The surface this nanobody covers on its target, a YCII-related domain protein from Actinomycetes, combines nonpolar strand and helix residues with an acidic stretch running into a loop. The structures are models, and every effect on binding is a prediction made from them, not a measurement.

Target: MSSYLLSVYNPAGSHEREFGPYPNAADMEAAFARTAEFNEFLQNSGTLVFAAGLSAPTLGVTVAPDGALIDGPAFHAESYLGGFWIIRAADFDVATRIAAQAAVACGGKVEVRQMESPED

Starting nanobody: QVQLVESGGGLVQAGGSLRLSCGASGTIFKFYNMGWYRQASGKQRELVASIFTSGSTKYADSVKGRFTISRDNAKNTVYLQMNSLKPEDTAVYYCKAYRWSLFGYAAYWGQGTQVTVSS

A model of the two together, with the target as the first chain:
Amino acid sequence: MSSYLLSVYNPAGSHEREFGPYPNAADMEAAFARTAEFNEFLQNSGTLVFAAGLSAPTLGVTVAPDGALIDGPAFHAESYLGGFWIIRAADFDVATRIAAQAAVACGGKVEVRQMESPED
Amino acid sequence: QVQLVESGGGLVQAGGSLRLSCGASGTIFKFYNMGWYRQASGKQRELVASIFTSGSTKYADSVKGRFTISRDNAKNTVYLQMNSLKPEDTAVYYCKAYRWSLFGYAAYWGQGTQVTVSS
């Protein structure tokens, strides 16, 4: 069993729209319902390690090595990390199948990366 | 959990001005986008103005150039300065706080404040 990071990226400007990346309230509510159901599945199967949504990128601060504080994200980008799941799966193929369910649930792309273990 | 309280409504003659305030209780204000909405009798509630956490603003076409939304995060307050008021601006004005994240949408509404513009 290895751990995998499943990351959701939202287009820049999503937090300046009433329904975020969704075109309307109905689509947003449907996505949240599917995501809640997906999260329950992960919990009941013992697959979920941790999950969180993140605040808007403009509410963040970037800290430089010299301690300087720069308001907002580290880079200008077309998309920013909006949230993630950390899951346990037997291998990358299993993690990818789980990520496919996550992508259907949230209605967006989900990036899958294996978390490295320093004790291996 | 979050309470929003509007104030500053009232009766004003056409061409006059009013300043609406919306105070938020709690520590969530800086994490939320804020908006003013209005509902005239017998009509659907409509967006008037929004101010985002970034400080960016948006306005309904019907109020551009006459209304200004602003926020003071230190006072947990959002304002709507309404100038050159018209009888068509008569409505109950509601404050809204909202945000979305991967796992949900949170939105809160105030109780509303009446604005009446006489000719």

Numbering is sequential along each chain. The nanobody's CDR1 and CDR2 meet target H15, E16, T58 and L59, while CDR3 reaches from E18 across the helices and strands. Each round is compared with the template, the best design so far.

## Round 1: positions 53 and 96

T to S at position 53 (CDR2) with K to E at position 96 (CDR3) ranks worse. In the template, T53 rests on target L59 and K96 forms a salt bridge with target E18. The variant has no reliable pose. Charge repulsion is plausible, but neither substitution is isolated.

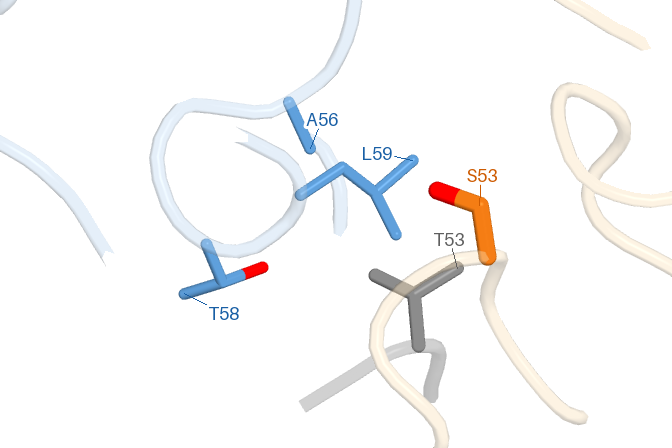
T to S at position 53 near A56, T58 and L59, with the old side chain gray, the new orange and target residues blue. Each close-up shows one of several predicted models, with close polar atoms joined by dashes; the text counts only contacts that most of the models share.

## Round 2: positions 52 and 105

With F to Y at position 52 (CDR2) and Y to V at position 105 (CDR3), predicted binding is reduced. F52 lies against target E16, and Y105 against target M28 and F32. The variant's placement is uncertain, and either change could be responsible.

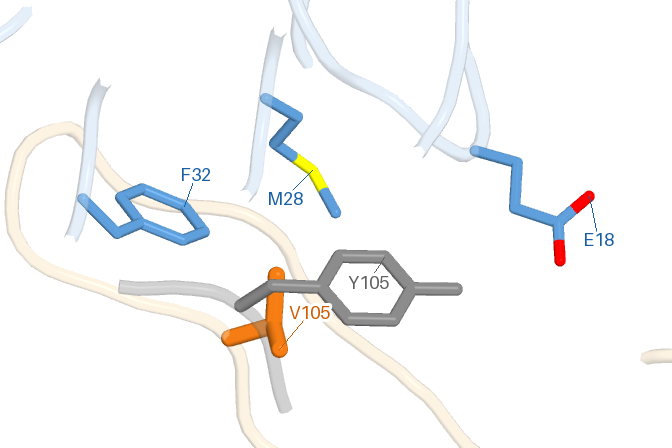
Y to V at position 105, with target E18, M28 and F32.

## Round 3: position 105

Y to V at position 105 alone ranks about the same. Valine still meets target M28 and F32, so a ring seems dispensable here. This suggests that round 2 suffered from Y52, or from the combination.

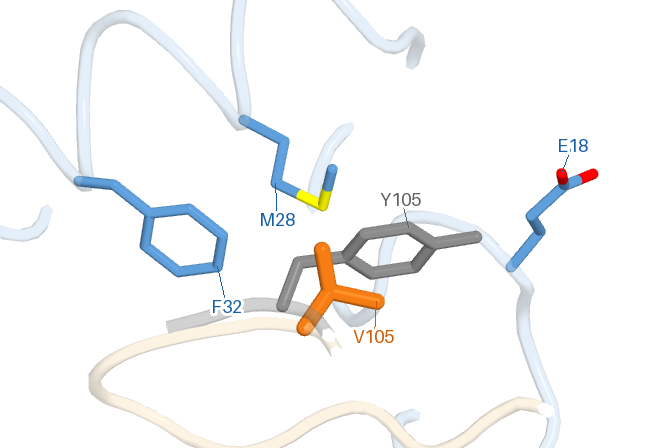
Y to V at position 105 beside target E18, M28 and F32.

## Round 4: position 103

F to L at position 103 (CDR3) gives a poorer predicted binder. F103 nestles among target T35, N39, A51, A52, G53 and W85. The variant cannot be placed confidently; leucine may fill this space less well than a flat ring.

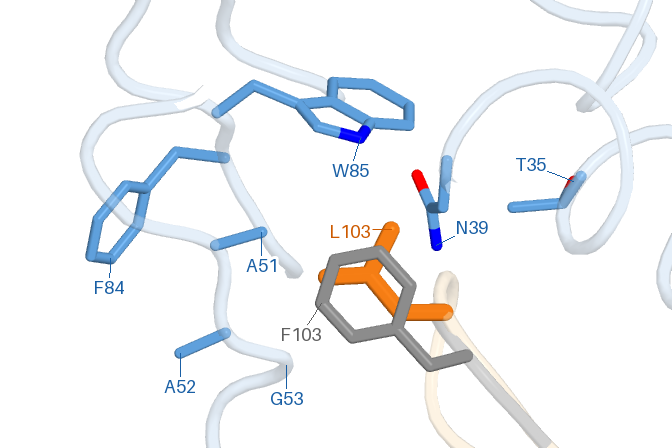
F to L at position 103 among target T35, N39, A51, A52, G53 and W85.

## Round 5: position 53

T to L at position 53 leaves predicted binding essentially unchanged. Threonine's packing on target L59 gives way to glancing contacts with H15, E16, A56, T58 and L59. Leucine apparently fits without settling snugly.

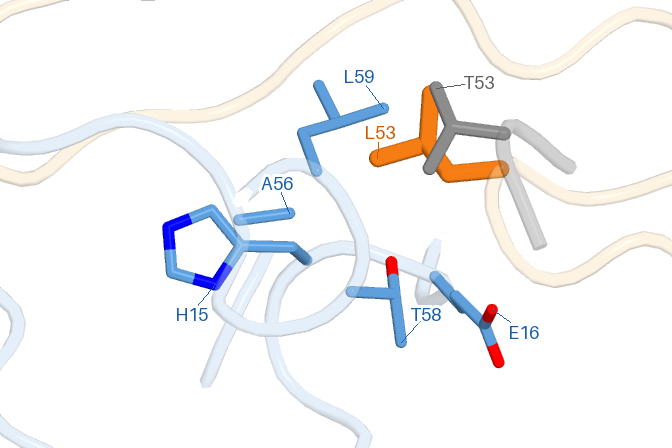
T to L at position 53 near target H15, E16, A56, T58 and L59.

## Round 6: position 100

W to S at position 100 (CDR3) is computed to be unfavorable. W100 covers target N10, S14, H15, G20 and P21 and hydrogen-bonds to the S14 backbone. No dependable pose emerges, probably because serine covers so much less surface.

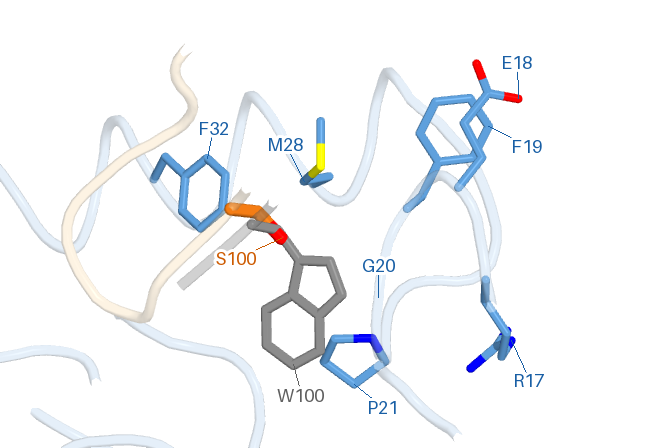
W to S at position 100, with target R17 through P21, M28 and F32.

## Round 7: position 33

N to D at position 33 (CDR1) ranks about level. Asparagine's hydrogen bond to the target H15 backbone fades to a light touch. New contacts may compensate: binder F52 meets target R17, and binder K58 hydrogen-bonds to the E16 backbone.

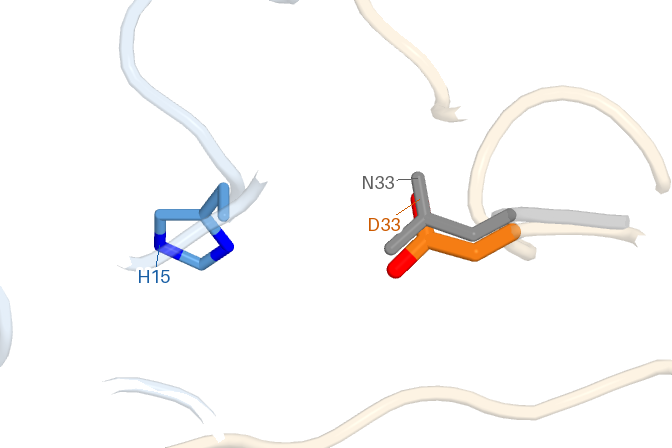
N to D at position 33 beside target H15.

## Round 8: position 53

With T to Y at position 53, the modelled interface deteriorates. Threonine's contact with target L59 has no trustworthy counterpart in the variant. Since leucine is tolerated, tyrosine's length or polar tip may be the difficulty.

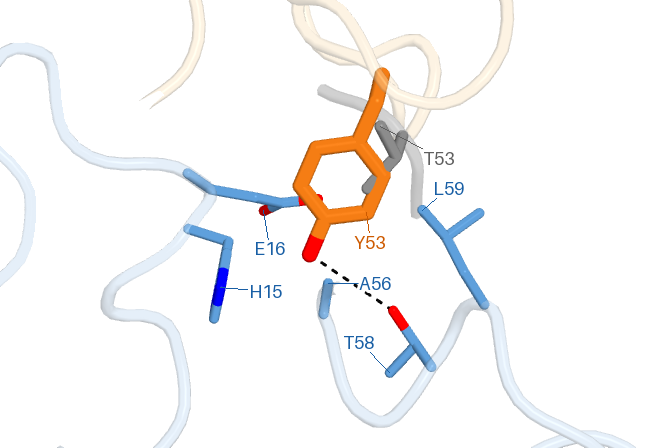
T to Y at position 53 near target H15, E16, A56, T58 and L59.

## Round 9: position 101

S to G at position 101 (CDR3) ranks worse. S101 only grazes target F32 and L54, so contacts do not explain the result. The variant's pose is doubtful, and glycine might loosen the loop.

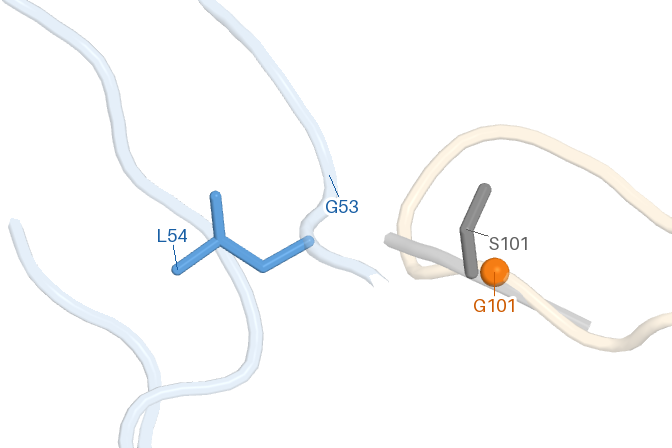
S to G at position 101 near target G53 and L54.

## Round 10: positions 53 and 105

T to S at position 53 with Y to L at position 105 reduces predicted binding. The original residues touch target L59 and the M28/F32 pair, respectively; the new arrangement is unresolved. S53 has now appeared in two poorer variants, though never alone.

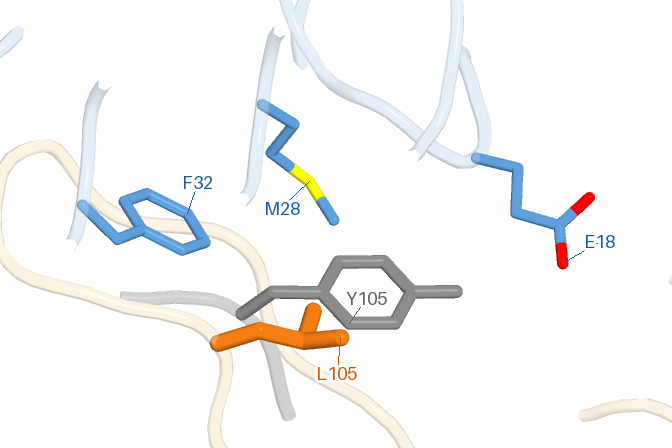
Y to L at position 105, with target E18, M28 and F32.

## Round 11: positions 53 and 54

T to W at position 53 with S to Y at position 54 yields a poorer predicted binder. Beside T53's contact with target L59, S54 hydrogen-bonds to E16 and touches T58. Two bulky neighbors may crowd this spot, but no reliable pose confirms it.

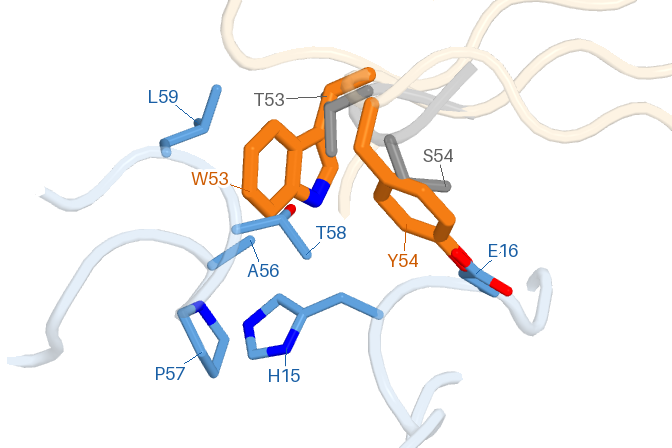
The substitutions to W53 and Y54, laid onto the earlier pose near target H15, E16 and A56 through L59.

## Round 12: positions 100 and 104

W to Y at position 100 with G to R at position 104 (CDR3) makes little predicted difference. Tyrosine keeps target G20 and P21, trades N10 and S14 for Y22 and F32, and forms a backbone hydrogen bond with H15. R104, like glycine, merely brushes F32. Another aromatic seems able to serve at 100.

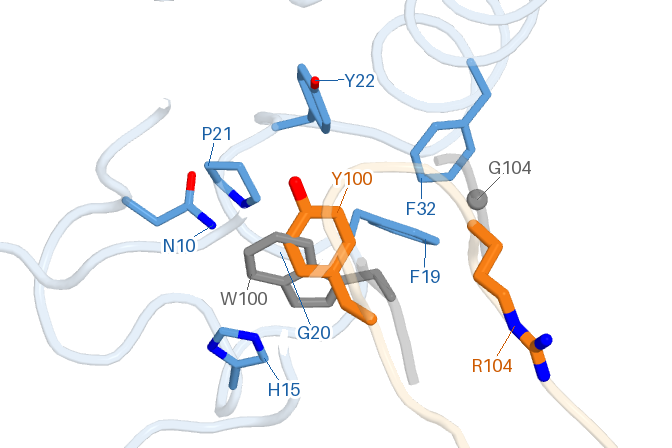
W to Y at position 100 and G to R at position 104, with target H15, G20, P21, Y22 and F32.

## Round 13: positions 100 and 102

W to G at position 100 with L to P at position 102 (CDR3) is computed to be unfavorable. This removes the broad indole and the leucine lying on target V8, G83 and W85. Placement becomes uncertain; lost packing and a distorted loop could both contribute.

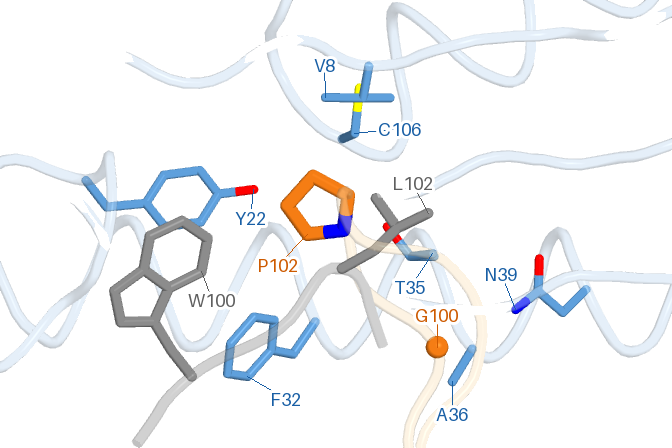
W to G at position 100 and L to P at position 102, with target V8, Y22, F32 and T35.

## Round 14: position 31

F to D at position 31 (CDR1) ranks better and enters the template. Both side chains touch target L59. Binder Y98 and Y105 gain hydrogen bonds to the backbones of target E16 and E18, respectively, while binder S56 loses its bond to E16. The benefit may therefore come from a shift in seating.

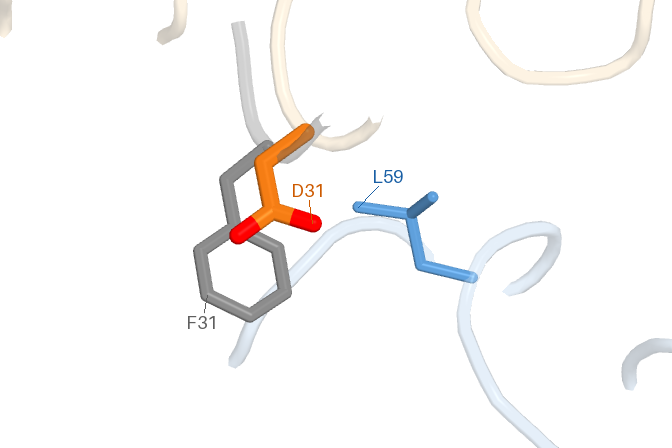
F to D at position 31 beside target L59.

## Round 15: position 98

Y to D at position 98 (CDR3) ranks far worse. Y98 lies against target E16 and E18 and hydrogen-bonds to the E16 backbone. No convincing pose is found. Aspartate probably costs twice, removing the ring and adding negative charge near two glutamates.

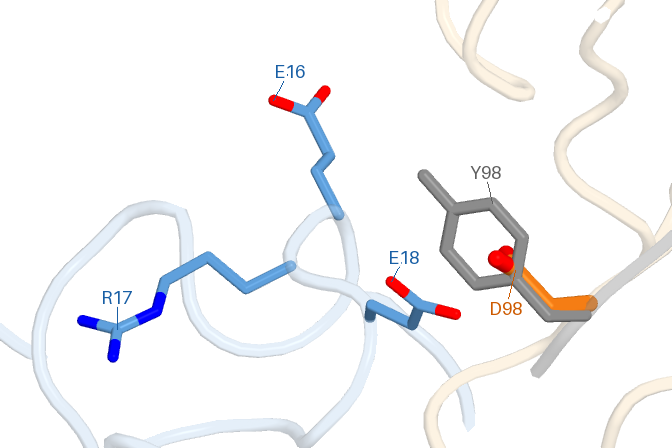
Y to D at position 98, laid onto the earlier pose beside target E16, R17 and E18.

## Round 16: position 52

With F to A at position 52, the modelled interface improves, and A52 joins D31 in the template. Alanine still touches target E16. Binder N33 now packs against E16 too, and framework Y37 hydrogen-bonds to target E18. Removing the ring may let the acidic stretch approach more closely.

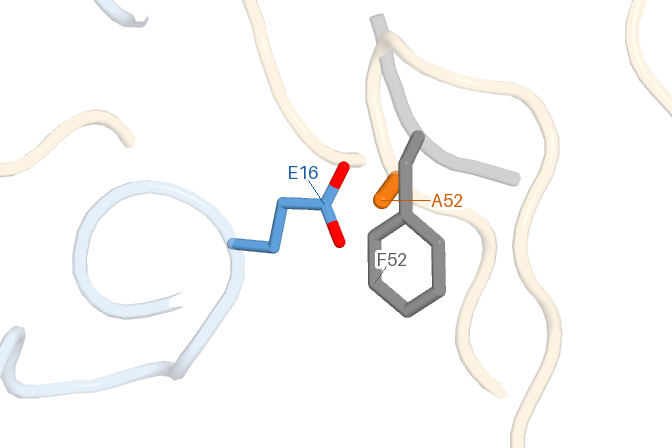
F to A at position 52 beside target E16.

## Round 17: positions 53 and 98

T to F at position 53 with Y to W at position 98 improves predicted binding, and both are carried forward. F53 extends the contact with target L59 to H15, E16 and A56. W98 keeps E18 and adds R17, hydrogen-bonding to its backbone. Broader packing seems to outweigh the losses, which include binder K96's salt bridge, but neither substitution can be credited alone.

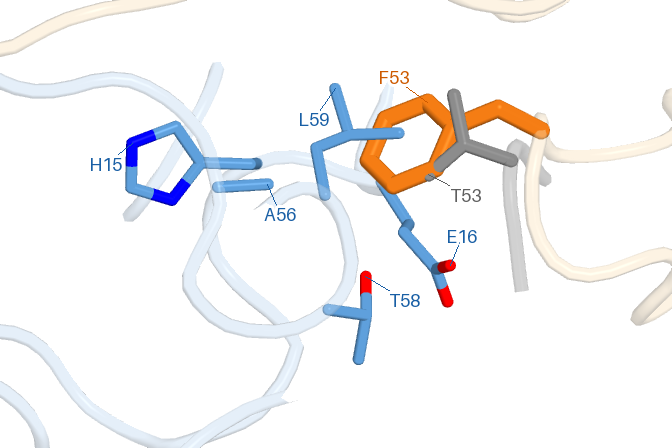
T to F at position 53 among target H15, E16, A56, T58 and L59.

## Round 18: position 54

S to T at position 54 ranks about the same, so serine stays. Threonine preserves the hydrogen bond to target E16 and adds some packing there, without evident benefit.

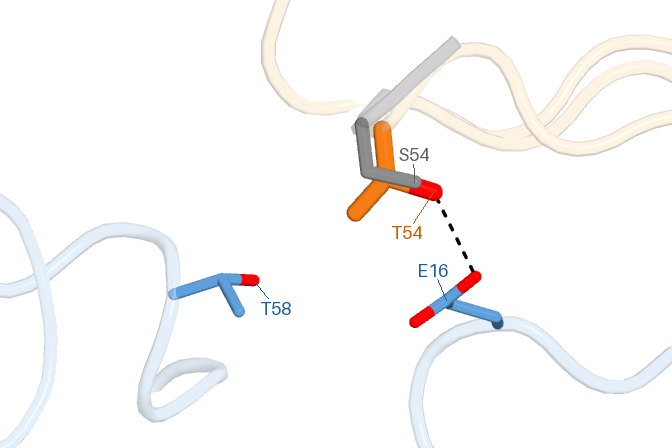
S to T at position 54 near target E16 and T58.

## The overall best design

The round 17 design, carrying D31, A52, F53 and W98, ranks far better than the start, with moderate confidence in its predicted interface.

Final nanobody: QVQLVESGGGLVQAGGSLRLSCGASGTIFKDYNMGWYRQASGKQRELVASIAFSGSTKYADSVKGRFTISRDNAKNTVYLQMNSLKPEDTAVYYCKAWRWSLFGYAAYWGQGTQVTVSS

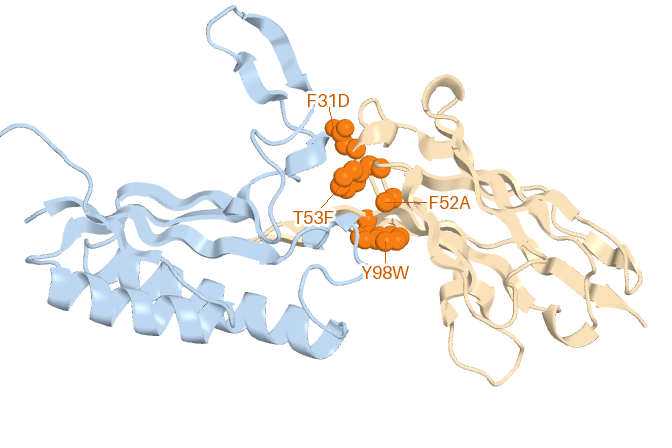
The final complex, with the target pale blue, the binder pale orange and side chains differing from the start as orange spheres.

The predictions favor a CDR3 rich in aromatics: phenylalanine at 103 against target A51 through G53 and W85, tryptophan or perhaps tyrosine at 100 over G20 and P21, and an aromatic at 98 along R17 and E18. Binder L102 adds nonpolar contact with target V8, while 105 accepts tyrosine or valine against M28 and F32.

Near target E16, they favor alanine at binder 52 and a small hydroxyl side chain at 54. Beside target L59, aspartate is preferred to phenylalanine at 31, and phenylalanine suits 53, at least alongside W98.

They disfavor aspartate at 98 most strongly, and also serine at 100, glycine at 101, leucine at 103 and tyrosine at 53.